The target is a DNA-binding protein from Lactiplantibacillus.

Target sequence: MMISMQNDDDEFINAVAVAVADKIMPQLEMLVKKYYTPDQGLNQQQAASMLGCSVDTLKDFYYYQPGFPHFKKGTKDSFSQKALENWMSDNQIRV

Starting binder: SAEMAILAKLDLIYDLLKEFVESDLSTREIKRNLRAAKKAAHEVIDIVRQNFDPDFVKQVEDAFAVVLKTVDEMLAN

The two are predicted to dock like this:
């Protein structure tokens, strides 16, 4: 592959821009999809669904488990999806 | 040459981003690679600024704009 510095600046710079758009950006998009999802704030029903339980079970059992994550957003309970996932991973051997 | 340096840095950026496909990376390793890719992207832009007409600089800056924004958002998490 030969690059002429004198006659092909426009062609070279265009190839750089194309490589960014067609090679680099798709790799970054795959990384975003694979490793980085935005954390989400969940309500009680969403948290219970994620845990595979009823809202009553969430409140009557999971709320009392050591280190179970939750916080108040105003008067409502709220949950970090990532915190719940981490807690579940750390507590999978409870039984 | 300037062109060879630019191409080497593009290859580096690509390889840094591709590594997660070939290996499971920790959050720390991902952020390390993102910082290195960001640095290399700015180095490409600087080389273009030093060696090419301003219109070409804008073209390269525009090409990297979305990449750098996305990298910064990932680093902020």
């Amino acid at each position: 592959m030969m690059i002429s510095m004198q006659n092909d600046d426009d062609e070279f710079i265009n190839a750089v821009a194309v490589a960014v758009a067609d090679k680099i950006m798709p790799q970054l998009e795959m990384l975003v999809k694979k490793y980085y999802t935005p954390d989400q704030g969940l309500n009680q029903q969403q948290a219970a669904s994620m845990l595979g339980c009823s809202v009553d079970t969430l409140k009557d059992f999971y709320y009392y488990q050591p280190g179970f994550p939750h916080f108040k957003k105003g008067t409502k309970d709220s949950f970090s999806q990532k915190a719940l996932e981490n807690w579940m991973s750390d507590n999978q051997i409870r039984v | 040459s300037a062109e060879m340096a630019i191409l080497a840095k593009l290859d580096l950026i690509y390889d840094l981003l591709k590594e997660f496909v070939e290996s499971d990376l920790s959050t720390r390793e991902i952020k390390r690679n993102l910082r290195a890719a960001k640095k290399a992207a700015h180095e490409v832009i600087d080389i273009v600024r030093q060696n090419f007409d301003p219109d070409f600089v804008k073209q390269v800056e525009d090409a990297f704009a979305v990449v750098l924004k996305t990298v910064d958002e990932m680093l902020a998490n």

All structures and binding outcomes here are computed predictions, not measurements.

## Mutant 1

Binder phenylalanine 64, which rests against target Val20 from helix 3, changes to methionine. Next to the parent sequence (the best design so far), this mutant is predicted to bind worse. Met64 only grazes Val20 and the binder shifts, suggesting that the ring helps seat it.

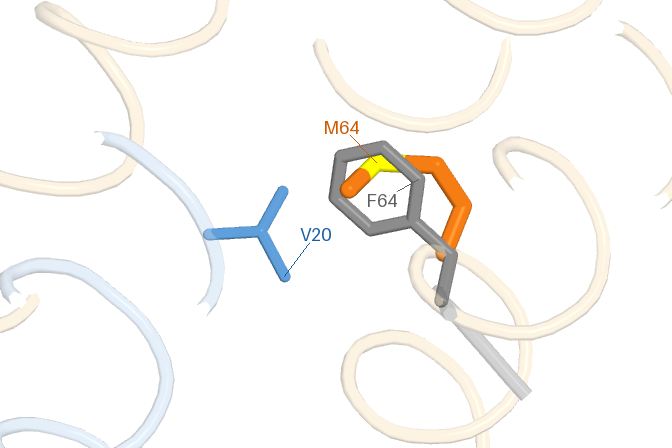
Phenylalanine 64 to methionine by target Val20, with the old side chain gray, the new one orange and the target blue. Throughout, dashed lines are the polar contacts of just the one model drawn; the description keeps to bonds found in a majority of the models.

## Mutant 2

Binder methionine 74, in helix 3 against target Leu31 and Val32, changes to isoleucine. What this does is sharply reduce predicted binding. The mutant cannot be placed reliably, so a poor fit of the branched side chain is only a guess.

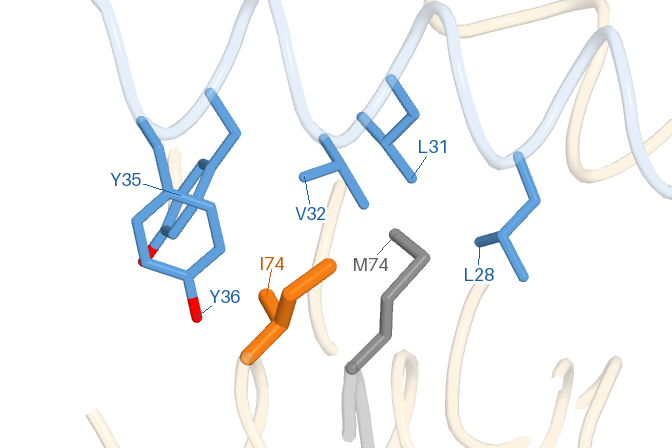
Methionine 74 to isoleucine, near target Leu31, Val32 and Tyr35.

## Mutant 3

Binder glutamine 59, touching target Ile13 from helix 3, changes to tryptophan. The mutation is computed to be unfavorable. Trp59 meets target Ala17 instead, and binder Leu17 and Ile30 lose target Leu28 and Leu31. Despite gains elsewhere, the bulky ring may unsettle the hydrophobic packing.

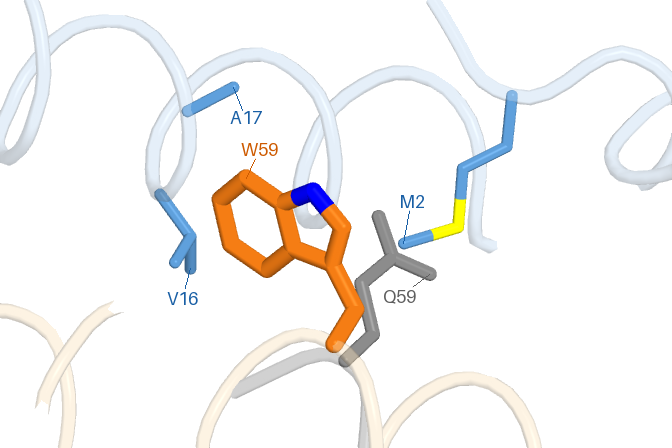
Glutamine 59 to tryptophan, near target Val16 and Ala17.

## Mutant 4

Two binder mutations come together: leucine 17 to methionine in helix 1 and threonine 70 to isoleucine in helix 3. Both original residues touch target Leu28. The predicted change in binding is a decrease. Both keep Leu28, while Met17 adds target Ile24 and Gln27 and Ile70 adds target Met25. Extra contacts apparently need not mean a better fit, though neither mutation can be blamed alone.

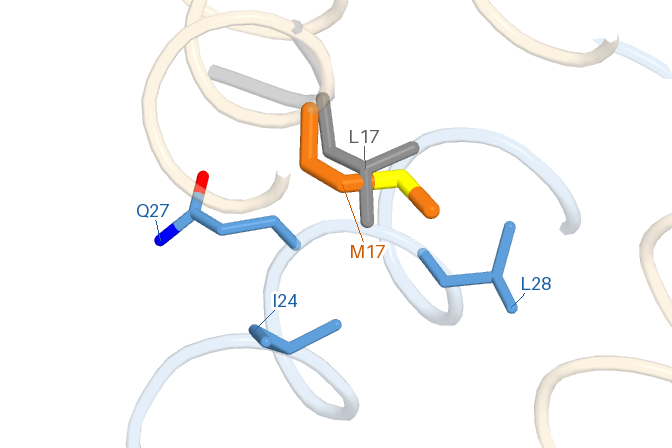
Leucine 17 to methionine, near target Ile24, Gln27 and Leu28.

## Mutant 5

Binder methionine 74, the neighbor of target Leu31 and Val32, changes to phenylalanine. This mutant is expected to bind worse than the parent sequence. Its placement is uncertain, so contacts offer no explanation, but the site may prefer a flexible chain to either a ring or a branch.

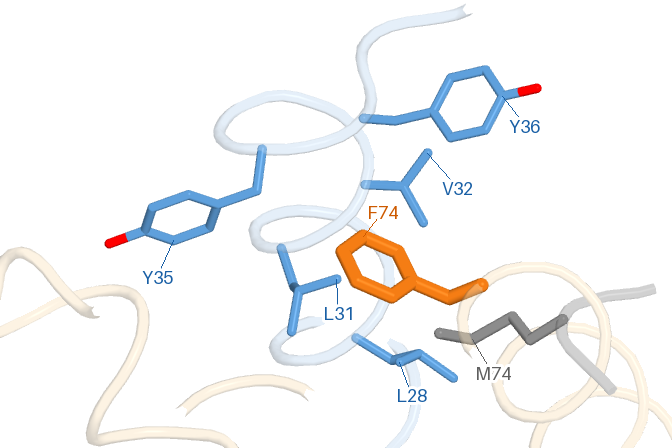
Methionine 74 to phenylalanine, near target Leu31, Val32 and Tyr35.

## Mutant 6

The binder changes glutamate 3 to arginine in helix 1 and phenylalanine 56 to histidine in helix 3. Glu3 touches target Phe12 and sits near the like-charged Asp9, while Phe56 lies against target Asp9, Asp10 and Ile13. Together the mutations boost predicted binding, and this becomes the parent sequence. Arg3 forms a salt bridge with Asp9, and His56 hydrogen-bonds to Asp10. Both plausibly suit this acidic patch, but their contributions cannot be separated.

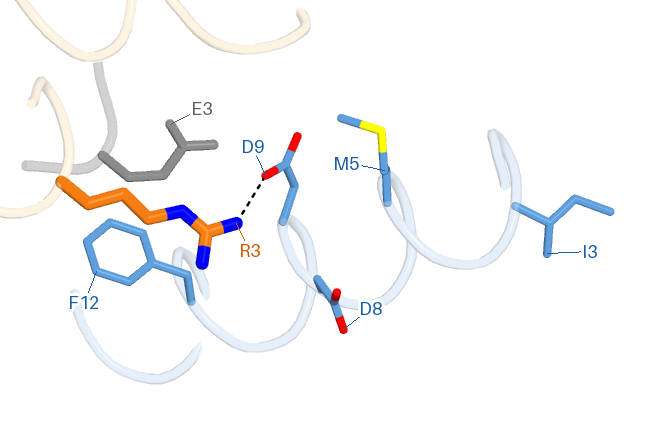
Glutamate 3 to arginine, near target Asp8, Asp9 and Phe12.

## Mutant 7

The binder returns arginine 3 to glutamate and changes loop aspartate 24 to phenylalanine. The outgoing residues form salt bridges with target Asp9 and Lys34, respectively. The pair is computed to be roughly neutral and is not kept. Both bridges go, but Phe24 reaches target Glu85 and Met88, and nearby binder residues also gain contacts, which may offset the loss.

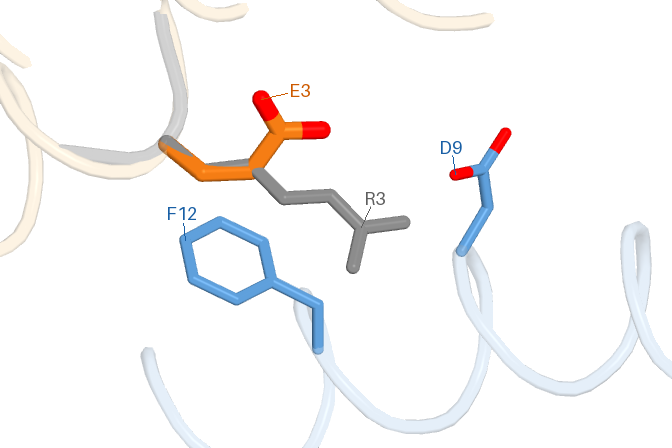
Arginine 3 to glutamate, near target Asp9 and Phe12.

## Mutant 8

Binder phenylalanine 52, a loop residue covering target Asp9, Phe12 and Ile13, changes to glutamate. The result is a decrease in modeled binding. Glu52 keeps Ile13 but loses Phe12 and brings negative charge close to Asp9. Repulsion and lost aromatic packing probably both contribute.

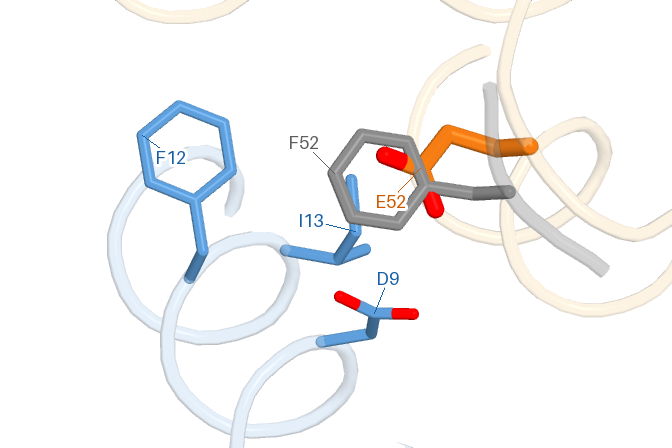
Phenylalanine 52 to glutamate, near target Asp9, Phe12 and Ile13.

## Mutant 9

Binder helix 3 changes phenylalanine 64 to aspartate and glutamate 73 to lysine. Phe64 sits on target Val20, whereas Glu73 only brushes target Tyr36. Next to the parent sequence, predicted binding is far worse. Lys73 stays peripheral, and Asp64 hardly reaches Val20. A charge in a hydrophobic site is the likelier cause, although it is not tested alone.

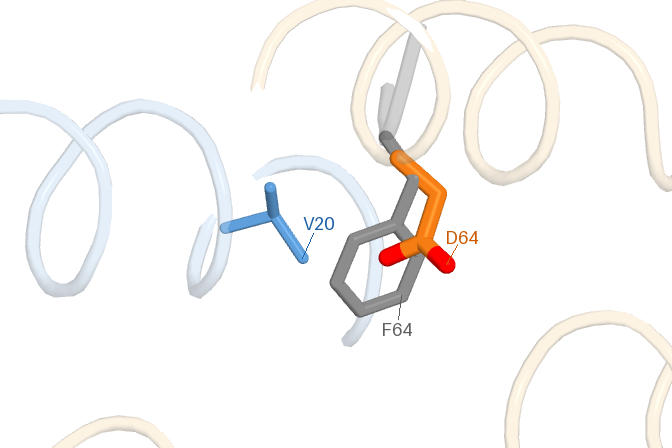
Phenylalanine 64 to aspartate, near target Val20.

## Mutant 10

Binder leucine 75, in helix 3 with no lasting target contact, changes to isoleucine. This leaves predicted binding about where it was, and the parent sequence stands. Ile75 also stays off the target, which likely explains the indifference.

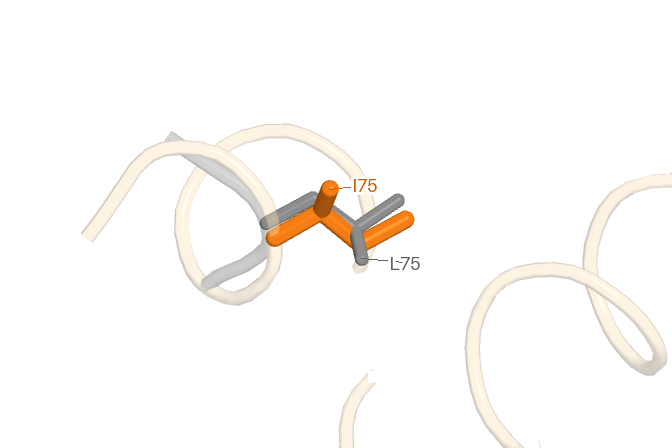
Leucine 75 to isoleucine, with no target residue close enough to show.

## Mutant 11

The binder changes leucine 17 to methionine and, in helix 2, leucine 34 to tyrosine. Leu17 touches target Gln27 and Leu28, and Leu34 touches target Leu31. The combination is predicted to be strongly unfavorable. Met17 adds target Ile24 and Leu31, Tyr34 moves to Leu28, and binder Phe20 loses its backbone hydrogen bond to target Lys34. The two longer side chains may crowd this patch.

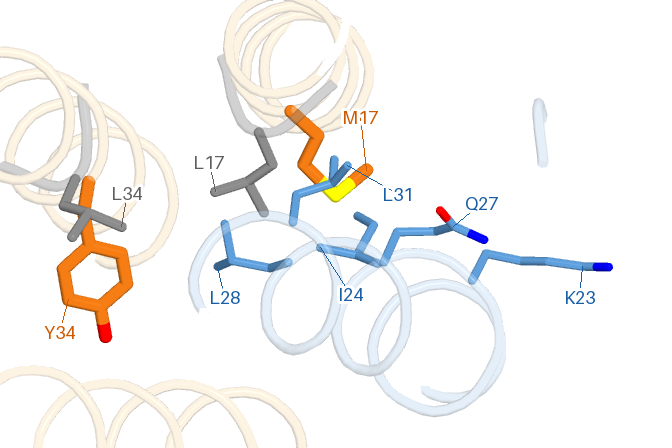
Leucine 17 to methionine and leucine 34 to tyrosine, near target Ile24, Gln27, Leu28 and Leu31.

## Mutant 12

Binder aspartate 53, a loop residue just within reach of target Gln6, changes to asparagine. The computed change in binding is essentially none, and Asp53 stays. Asn53 makes no stable target contact, so the charge here seems to matter little.

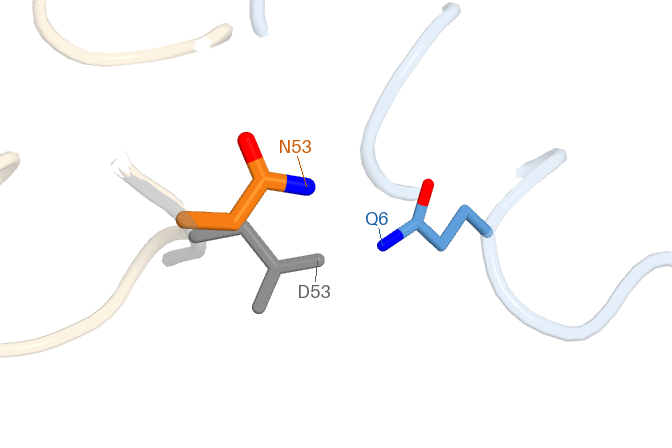
Aspartate 53 to asparagine, near target Gln6.

## Mutant 13

Binder phenylalanine 20 in helix 1 changes to serine. Phe20 touches target Leu31 and makes a backbone hydrogen bond to target Lys34. This mutant is predicted to bind better than the parent sequence and replaces it. Ser20 keeps both interactions, while binder Lys18, Val21 and Thr27 gain contacts with target Gln27, Leu31 and Tyr35, respectively. The smaller residue may let its neighbors settle closer, outweighing losses that include binder Asp24's salt bridge to Lys34.

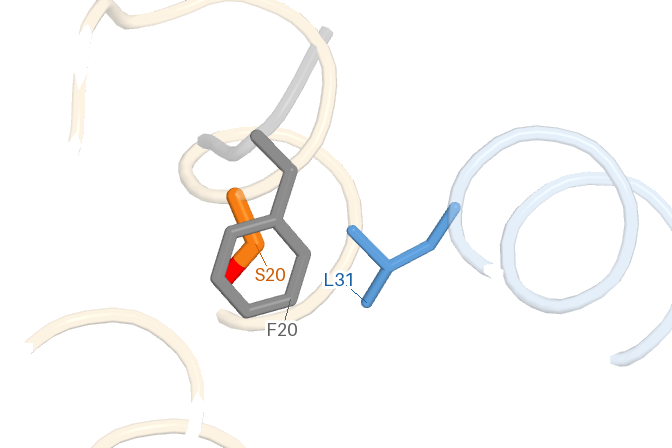
Phenylalanine 20 to serine, near target Leu31.

## Mutant 14

Binder leucine 17, against target Gln27 and Leu28, changes to phenylalanine. This basically leaves expected binding as it was, so Leu17 stays. Phe17 keeps both partners and, along with binder Leu10, gains target Ile24, which binder Val67 loses. Packing seems to be redistributed without net benefit.

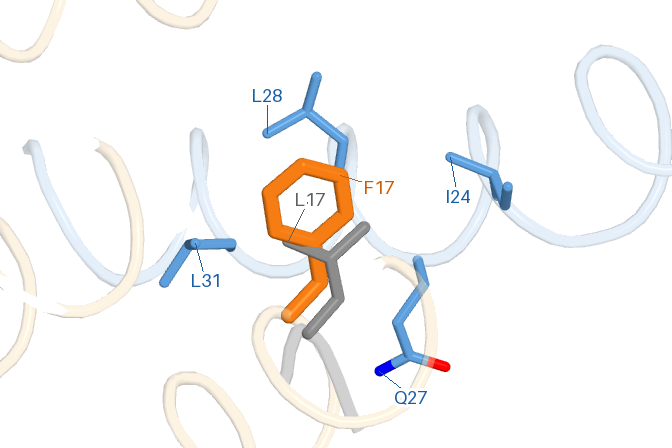
Leucine 17 to phenylalanine, near target Ile24, Gln27 and Leu28.

## Mutant 15

Binder histidine 56, which touches target Asp9 and Ile13 and hydrogen-bonds to Asp10, changes to asparagine. The mutation has no clear predicted effect and is not kept. Asn56 loses Asp9 but retains Ile13 and the hydrogen bond, suggesting that either polar side chain serves.

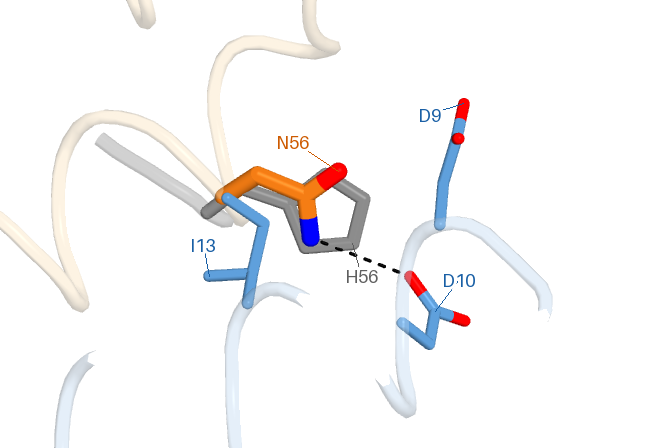
Histidine 56 to asparagine, near target Asp9, Asp10 and Ile13.

## Mutant 16

Binder leucine 7, in helix 1 against target Phe12, changes to phenylalanine. The modeled change in binding is negligible, and Leu7 stays. Phe7 meets the same ring, so leucine probably supplies enough hydrophobic surface already.

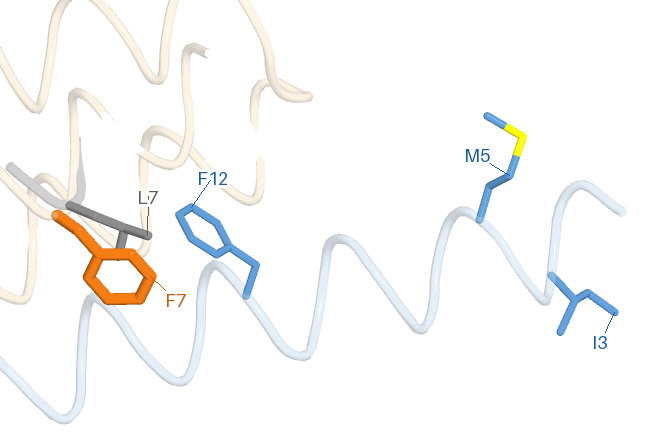
Leucine 7 to phenylalanine, near target Ile3, Met5 and Phe12.

## What the predictions favor

The best design is mutant 13, which carries glutamate 3 to arginine, phenylalanine 20 to serine and phenylalanine 56 to histidine. It is predicted to bind far better than the start, with a confidently modeled interface.

Final binder: SARMAILAKLDLIYDLLKESVESDLSTREIKRNLRAAKKAAHEVIDIVRQNFDPDHVKQVEDAFAVVLKTVDEMLAN

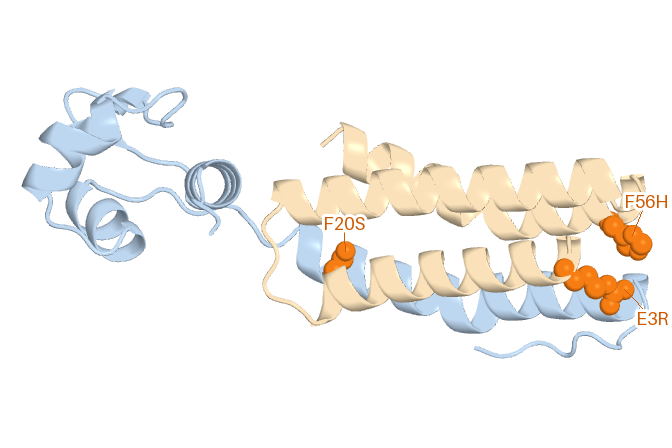
The final complex, with the target pale blue, the binder pale orange and the mutated side chains as orange spheres.

The predictions favor hydrophobic cover along the target's helical stretch from Phe12 to Tyr36. On the binder, that means keeping Phe52 over target Phe12 and Ile13, Phe64 on target Val20, and Met74 against target Leu31 and Val32. Binder positions 7 and 17 accept leucine or phenylalanine, and conservative changes at 53 and 75 matter little.

Around this core, the predictions favor small, polar serine over phenylalanine at binder position 20. Facing target Asp9 and Asp10, they favor the combination of arginine at binder position 3 and a hydrogen-bonding residue at 56. Binder changes to avoid are glutamate at 52, tryptophan at 59, methionine at 64, and isoleucine or phenylalanine at 74. Aspartate at 64, methionine at 17, tyrosine at 34 and isoleucine at 70 are also suspect, though each appears only alongside another mutation.